Side-chain swaps in a minibinder against SETMAR

The target is histone-lysine N-methyltransferase SETMAR from Ecdysozoa, possibly a single domain of it.

Target sequence: MDKKQIRTIFLYEFKLGRKAAETARNINHVFGESTTSERTVQHWFKIFRGGDESLEDKEGKHMSKMTRVQL

Starting binder: MSEEERRKARKLRASLEYLMAILEGIIKYPDDNAPKSLFRSIRKHFKKAPKKVKKISSKEYKKELEEEVKEFKKLMKEAKKIEKKAKAKQ

Predicted structure:
């Protein structure tokens, strides 16, 4: 199971208002033990709360082409 | 039905219901563009459920889970349709 799949599930869980511990439990129950951790889910929820609207690097894998805007 | 069989049936139900919850999230938030790999993972973990349900000895549990398998298939079709429509807009 790749990181994009898991991150997408985190996003749905975040938008549905589910807690990080519950999210990690559900993912591990269905997709296998140790698929993720509460710390990993908390990390992504913090990113989402911070207003990071980019779920992917710009233009796929060309992350070096453009940095986040800091004036 | 044995205690072990009952435990396995409850685990199967919980797994199936969470897969359906993910599909409902895809349907509710179409602009988030669920990747094809997510649909493949959902299908992979669902694939054995119909066979496992057929082996359940309790007629009551079996009937309940057969209805959930039907509901899953409807949600899977709907989620795929919504994802296809959302991708066509981009």
């Amino acid at each position: 199971m790749d990181k994009k799949q898991i991150r997408t599930i985190f996003l749905y869980e975040f938008k549905l208002g589910r807690k990080a511990a519950e999210t990690a439990r559900n993912i591990n129950h269905v997709f296998g033990e140790s698929t993720t951790s509460e710390r990993t889910v908390q990390h992504w929820f913090k990113i989402f709360r911070g207003g990071d609207e980019s779920l992917e690097d710009k233009e796929g894998k060309h992350m070096s082409k453009m940095t986040r805007v800091q004036l | 039905m044995s205690e072990e069989e009952r435990r396995k049936a409850r685990k199967l139900r919980a797994s199936l219901e969470y897969l359906m919850a993910i599909l409902e999230g895809i349907i509710k938030y179409p602009d988030d563009n669920a990747p094809k790999s997510l649909f493949r993972s959902i299908r992979k973990h669902f694939k054995k459920a119909p066979k496992k349900v057929k082996k359940i000895s309790s007629k009551e549990y079996k009937k309940e889970l057969e209805e959930e398998v039907k509901e899953f298939k409807k949600l899977m079709k709907e989620a795929k349709k919504i994802e296809k429509k959302a991708k066509a807009k981009q």

Every structure and binding outcome here comes from computation, and none from measurement.

Design 1. K85->E reverses a charge in the binder's third helix, where the lysine has no steady contact with the target. On this prediction, the swap would make binding stronger, and the design becomes the baseline. The glutamate makes no steady contact either, so the contacts do not explain the gain.

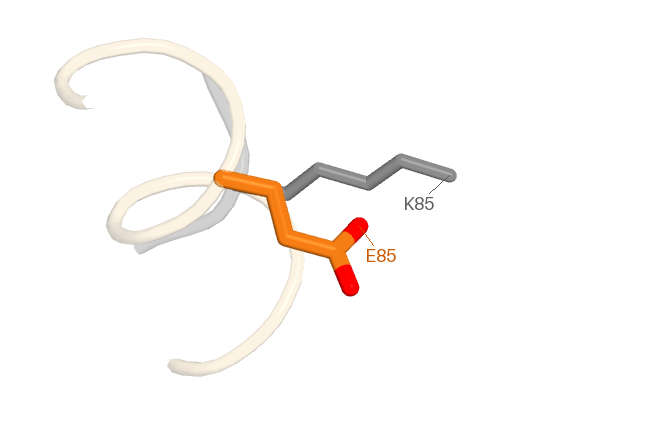
K85->E, with the old side chain gray and the new one orange; target residues, blue in close-ups, are too distant to appear. These views use one predicted model apiece and draw its polar contacts as dashes; the text counts only contacts that most of the models share.

Design 2. Y18->M + P35->E replaces a first-helix tyrosine that hydrogen-bonds to target E13 and lies against N26, I27 and V30, and a loop proline resting on target K4 and T8. Our model suggests that the pair greatly hinders recognition of the target. No reliable complex emerges. Losing the aromatic surface, the rigid proline or both may be responsible.

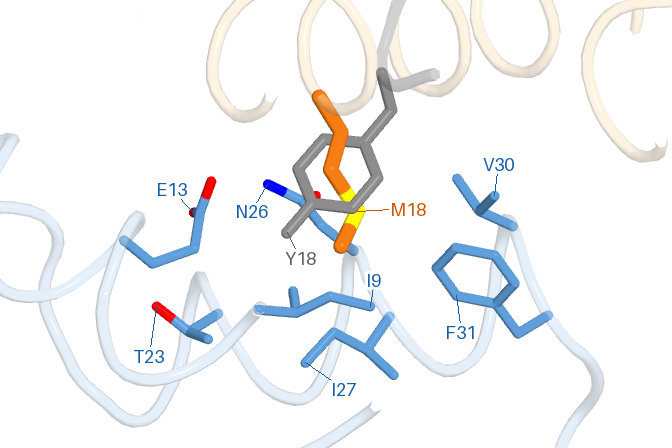
Y18->M among target I9, E13, N26, I27, V30 and F31.

Design 3. K28->D + L38->G changes a first-helix lysine that grazes target L16 and a second-helix leucine seated on target Q5, T8 and I9. Bearing these swaps, the binder is predicted to bind far less strongly. Its placement is uncertain. Glycine removes a hydrophobic side chain and tends to loosen helices, making it the likelier cause, though its effect is not isolated.

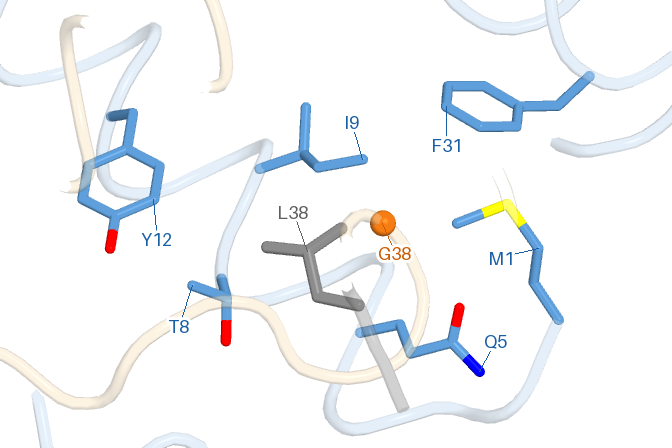
L38->G, overlaid on the baseline pose, near target Q5, T8, I9 and Y12.

Design 4. K28->L + S41->G alters the same lysine near target L16 and a second-helix serine that hydrogen-bonds to target Q5. In the model, this binder underperforms the baseline by a wide margin. It has no dependable bound arrangement, perhaps because glycine gives up the hydrogen bond and weakens the helix, though the leucine may contribute.

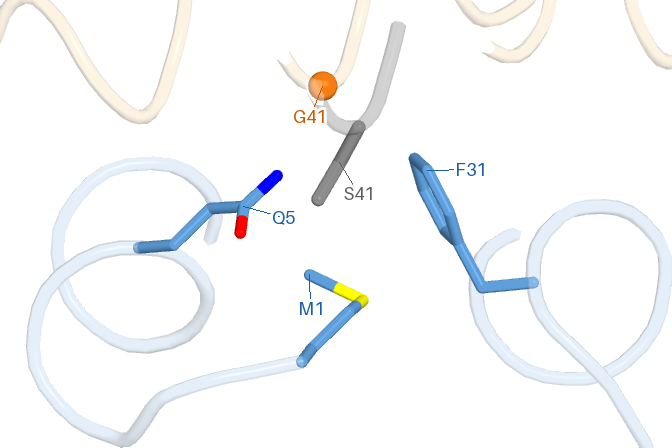
S41->G beside target M1, Q5 and F31.

Design 5. K11->R + Y18->F + A21->E + D31->S changes three first-helix positions and one in the loop. Binder K11 lies against target H29, binder Y18 bonds to target E13 and covers N26, I27 and V30, and binder A21 just reaches target R18; binder D31 has no steady partner. Our model estimates that the set boosts binding, and all four swaps enter the baseline. Binder R11 adds a backbone hydrogen bond with target H29, while F18 loses the hydroxyl bond but extends its packing to target F31. Binder E21 meets target L16 and forms a salt bridge with target R18, despite sitting near the like-charged E13. Binder S31 stays out of contact, and binder H45 gains a hydrogen bond to the backbone of target V30. The charge pair and the more hydrophobic ring are plausible contributors, but neither can be credited alone.

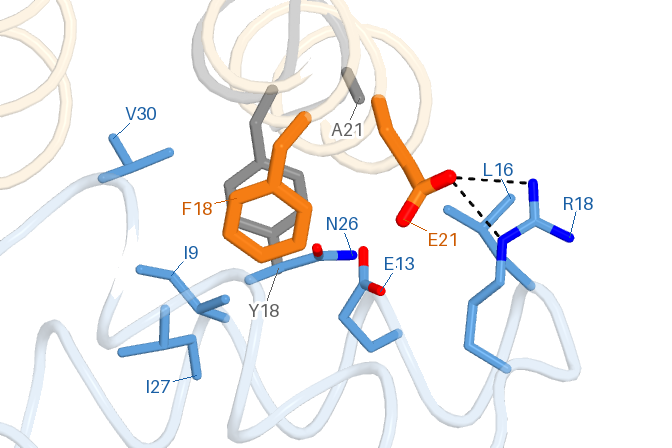
Y18->F + A21->E with target E13, L16, R18, N26, I27 and V30.

Design 6. L19->I + E21->Y changes a first-helix leucine lying on target V30 and F31, and the glutamate paired with target R18. This variant's predicted engagement with the target fades sharply. Binder I19 keeps both partners, and Y21 lies against target L16 and R18, bonding to the L16 backbone. However, the salt bridge disappears, binder F18 and I22 leave target F31, and binder S15 loses its bond to target H29. These losses seem to outweigh the contacts gained, including some elsewhere on the binder.

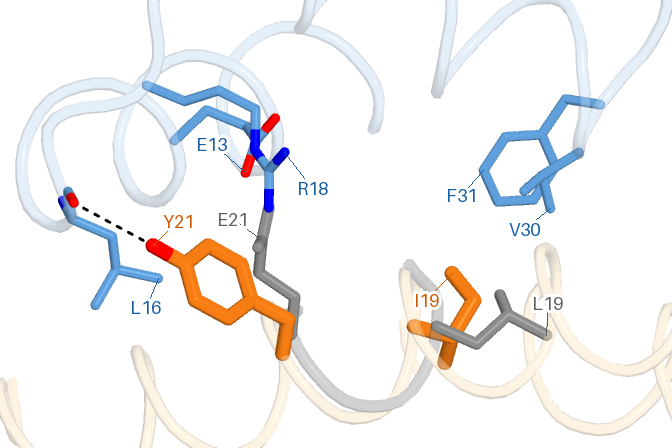
L19->I + E21->Y with target E13, L16, R18, V30 and F31.

Design 7. P35->Y replaces the loop proline resting on target T8. On this prediction, binding would be much weaker. The tyrosine finds no steady partner. Although binder S37 gains a backbone bond with target Q5, the first helix loses its hydrogen bonds to target H29 and the contact between binder F18 and target F31. Proline may therefore hold the loop in a shape that seats the wider interface.

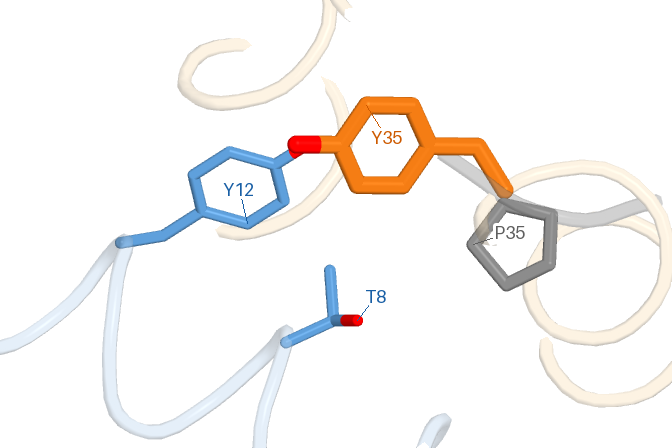
P35->Y near target T8 and Y12.

Design 8. E21->H + G25->A changes the partner of target R18 and a first-helix glycine that skims target Y12 and L16. Our model suggests that the pair strongly hinders recognition. The binder docks differently: H21 bonds to target E13 and touches Y12 and L16, while binder A25 meets target Q5, T8 and I9. The lost salt bridge, crowding by the added methyl group, or both could drive the shift.

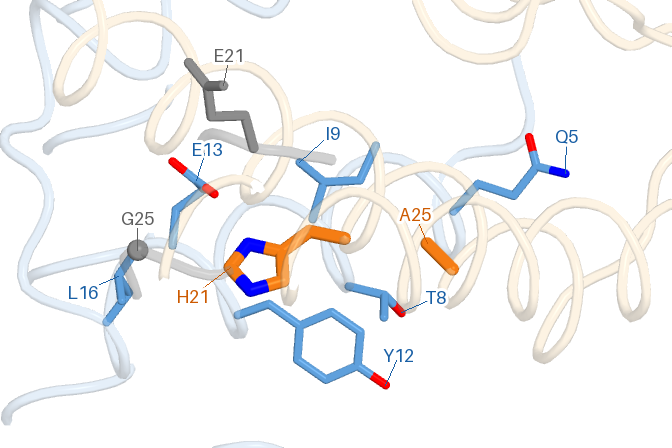
E21->H + G25->A, with the baseline binder overlaid on the variant's pose, near target Q5, T8, I9, Y12, E13 and L16.

Design 9. I22->V + G25->W + I26->F + S41->H spans the first two helices. The old residues touch, respectively, target I9 and F31, Y12 and L16 (lightly), Y12, and Q5. With these swaps, the binder is expected to bind far less strongly. The model cannot place it with confidence. Three side chains grow at once, so crowding is a reasonable guess.

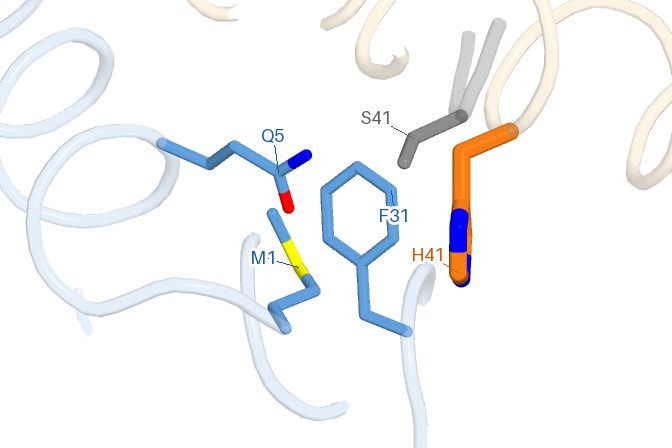
S41->H beside target M1, Q5 and F31.

Design 10. R11->D + A14->T + F18->Y + Y29->N changes the first helix and loop. Binder R11 bonds to target H29, which A14 brushes; binder F18 covers the patch around target I27 and V30; and binder Y29 lies against target Y12 and K15, bonding to the K15 backbone. The modelled binder falls far short of the baseline. No trustworthy pose results. Tyrosine at position 18 supports a defined interface in earlier designs, so the other swaps probably contribute to the loss.

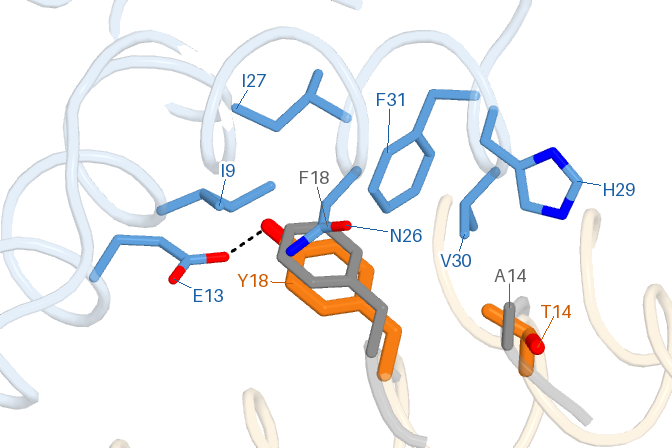
A14->T + F18->Y with target E13, N26, I27, H29, V30 and F31.

Design 11. S15->N + E21->R + Y29->R + A34->T replaces the first-helix partners of target H29 and R18, the loop tyrosine on target Y12 and K15, and a loop alanine grazing target Y12. Our model estimates that the set greatly diminishes binding. The bound geometry is unresolved. Repulsion is plausible, since the new arginines would sit near the positive target residues R18 and K15.

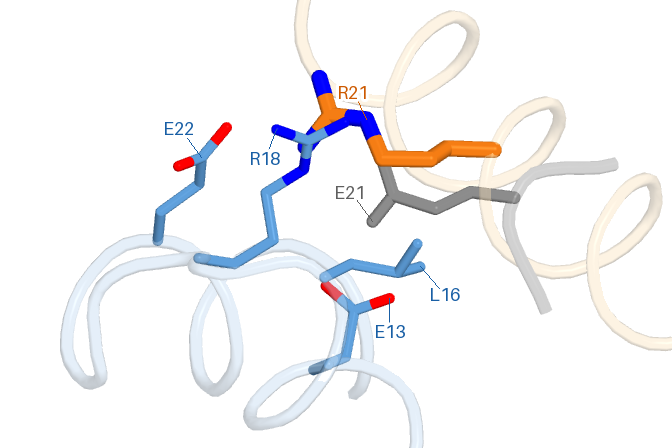
E21->R, overlaid on the baseline pose, near target E13, L16, R18 and E22.

Design 12. G25->N adds a polar side chain where the first helix passes close to target Y12 and L16. The variant's computed engagement with the target drops steeply. No convincing complex forms. This single swap suggests that position 25 has little spare room, consistent with the designs containing alanine or tryptophan there.

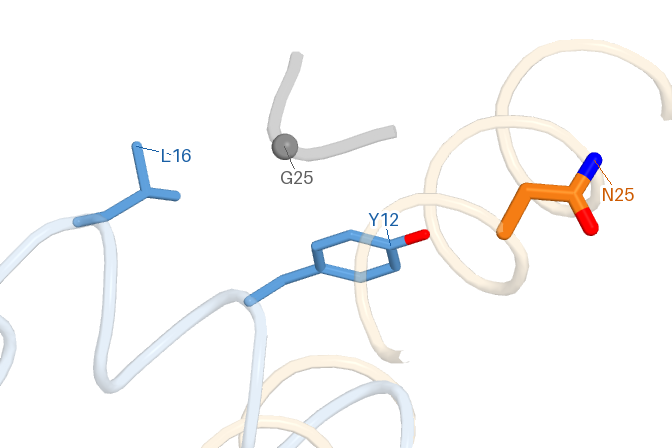
G25->N, overlaid on the baseline pose, beside target Y12 and L16.

Design 13. L19->M + Y29->F changes the leucine on target V30 and F31 and the loop tyrosine that contacts target Y12 and bonds to the K15 backbone. On this prediction, the pair would weaken binding greatly. The new contacts cannot be assigned reliably. Both swaps are conservative, so leucine's exact shape, tyrosine's hydroxyl or both may matter.

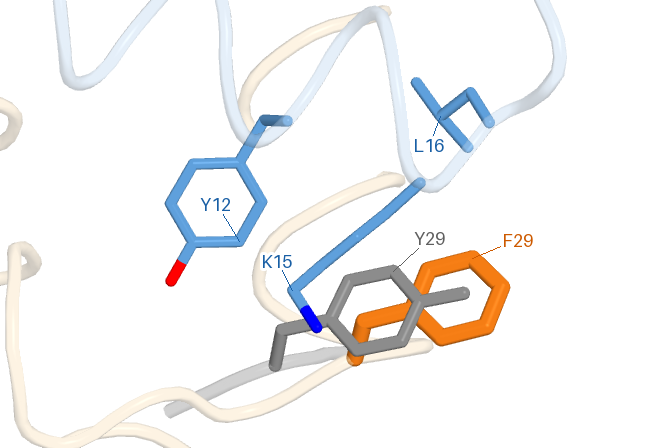
Y29->F with target Y12, K15 and L16.

Design 14. L19->V + G25->I shortens the side chain on target V30 and F31 and enlarges the residue beside target Y12 and L16. Our model suggests that this severely hinders recognition. The binder finds no well-defined position. Isoleucine probably crowds the target, and both new residues branch near the backbone, a shape that helices accommodate less readily than leucine's.

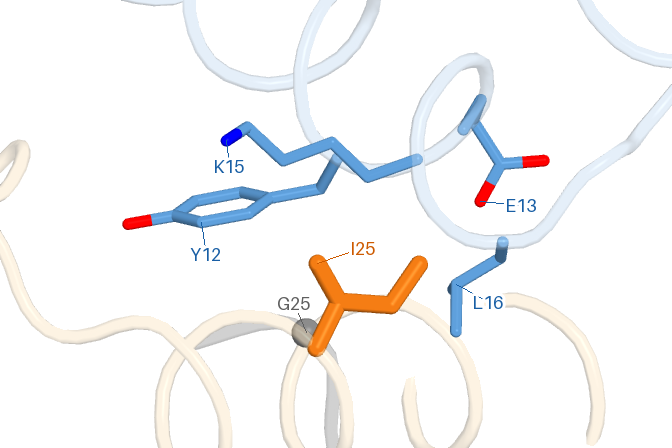
G25->I, overlaid on the baseline pose, near target Y12, E13, K15 and L16.

Design 15. R11->M + L38->Q replaces the arginine against target H29 and the second-helix leucine on target T8 and I9. Carrying both, the binder is predicted to bind much less strongly. Its docking is uncertain. A polar amide may suit target I9 poorly, which fits the earlier glycine result, although each of these designs includes a second swap.

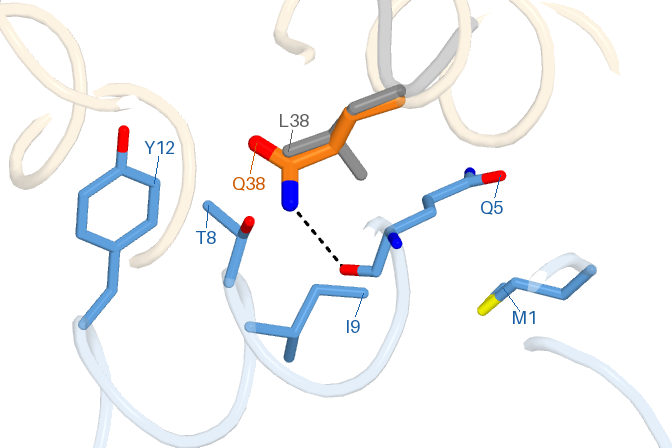
L38->Q near target M1, Q5, T8, I9 and Y12.

Design 16. I22->F + I26->T changes two first-helix isoleucines, the former against target I9 and F31 and the latter against target Y12. In the calculation, this binder trails the baseline badly. No credible pose is available. Phenylalanine may overfill its site, while threonine offers the target's tyrosine ring less hydrophobic surface.

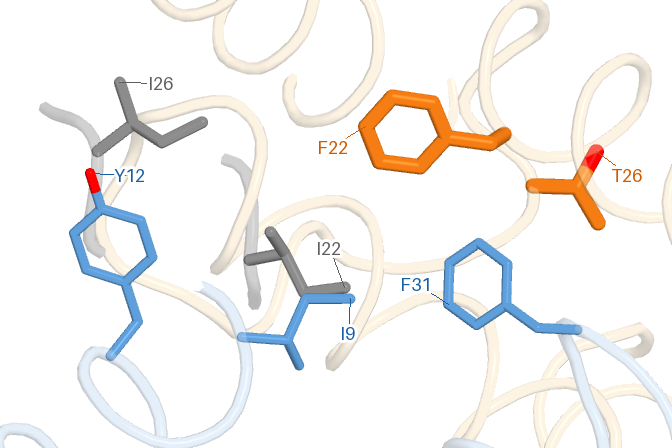
I22->F + I26->T, overlaid on the baseline pose, with target I9, Y12 and F31.

Design 17. I26->W puts a large aromatic group in place of the isoleucine on target Y12. Our model estimates that the swap diminishes binding. Tryptophan still meets target Y12, binder F18 trades target F31 for I9, and binder P35 and L38 pick up target K4 and Q5, respectively. The contacts do not clearly explain the decline, though the extra bulk may shift the fit.

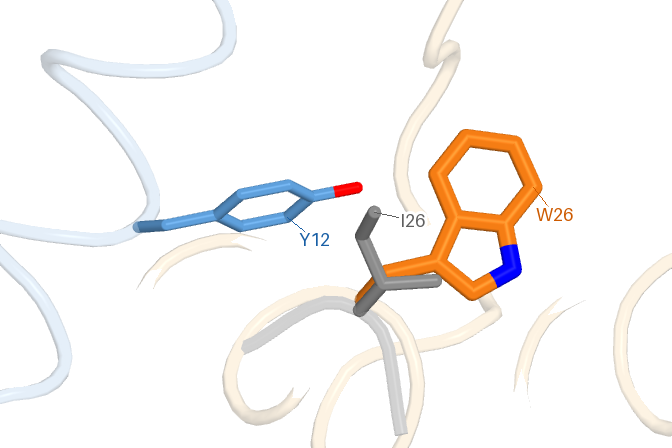
I26->W beside target Y12.

Design 18. A34->V + E83->L changes the loop alanine that grazes target Y12 and a third-helix glutamate with no steady target contact. The variant's predicted engagement intensifies, and both swaps join the baseline. Binder V34 nestles against target T8 and Y12, while L83 remains out of contact. Binder N33 gains a hydrogen bond to target K4, which P35 now touches, and binder Y29 exchanges its bond to target K15 for a backbone bond with Y12. Binder F18 and E21 give up packing against target F31 and E13, respectively. A better-seated loop could explain the gain, but an effect of L83 cannot be excluded.

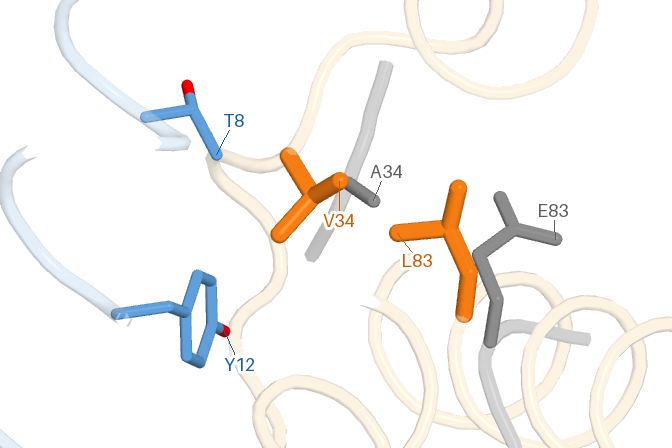
A34->V + E83->L, with target T8 and Y12 drawn.

Design 19. I26->L + Y29->R changes the isoleucine on target Y12 and the loop tyrosine spanning target Y12 and K15. On this prediction, binding would be far weaker. Binder L26 retains target Y12, but R29 touches only target K15, bringing two positive charges together. Binder N33 and P35 lose target K4, and binder V34 loses target Y12. Repulsion and the missing ring probably unseat the loop, though the leucine may play a part.

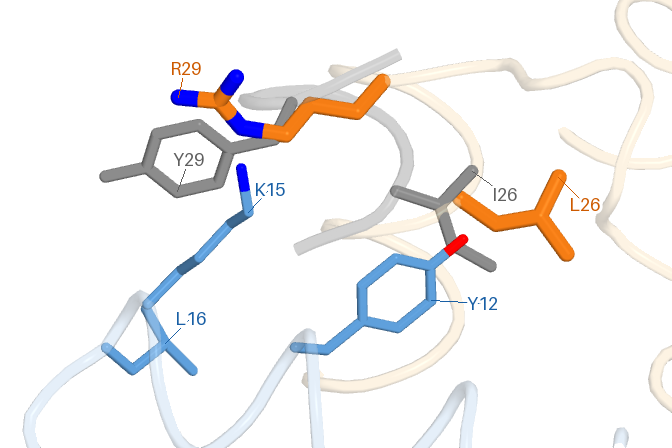
I26->L + Y29->R with target Y12, K15 and L16.

The best binder overall is design 18, which carries K11->R + Y18->F + A21->E + D31->S + A34->V + E83->L + K85->E. Its interface is modelled with confidence, and its predicted binding is far better than that of the starting binder.

Final sequence: MSEEERRKARRLRASLEFLMEILEGIIKYPSDNVPKSLFRSIRKHFKKAPKKVKKISSKEYKKELEEEVKEFKKLMKEAKKILKEAKAKQ

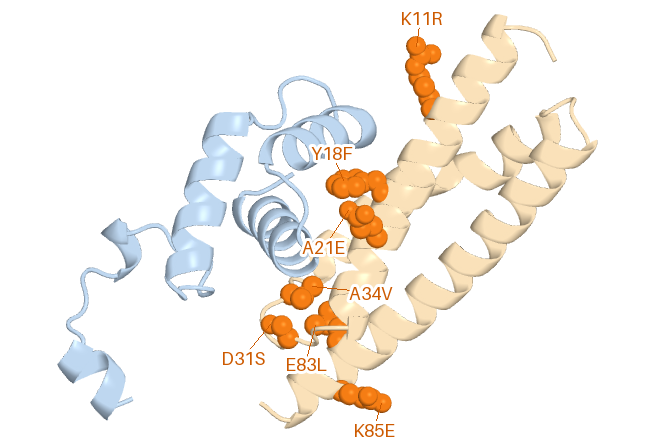
The final complex, with the target pale blue, the binder pale orange and the side chains that differ from the start as orange spheres.

The predictions favor a closely fitted hydrophobic face on the binder's first helix: phenylalanine at 18 against target I27 and V30, leucine at 19 against target V30 and F31, and isoleucines at 22 and 26 against target I9, F31 and Y12. Glycine at 25 appears to allow a close approach. At the edges, the best design places arginine at 11 on target H29 and glutamate at 21 opposite target R18.

In the loop, they favor tyrosine at 29 against target Y12 and K15, asparagine at 33 bonding to target K4, and a compact valine at 34 and proline at 35 around target T8. The second helix supplies leucine at 38 for target I9, serines at 37 and 41 for hydrogen bonds to target Q5, and histidine at 45 against target V30 and F31.

Single swaps argue directly against asparagine at binder position 25, tryptophan at 26 and tyrosine at 35. Combined swaps suggest, less firmly, avoiding any side chain at 25, positive charge at 21 or 29, glycine or a polar residue at 38, and even conservative replacements at 19.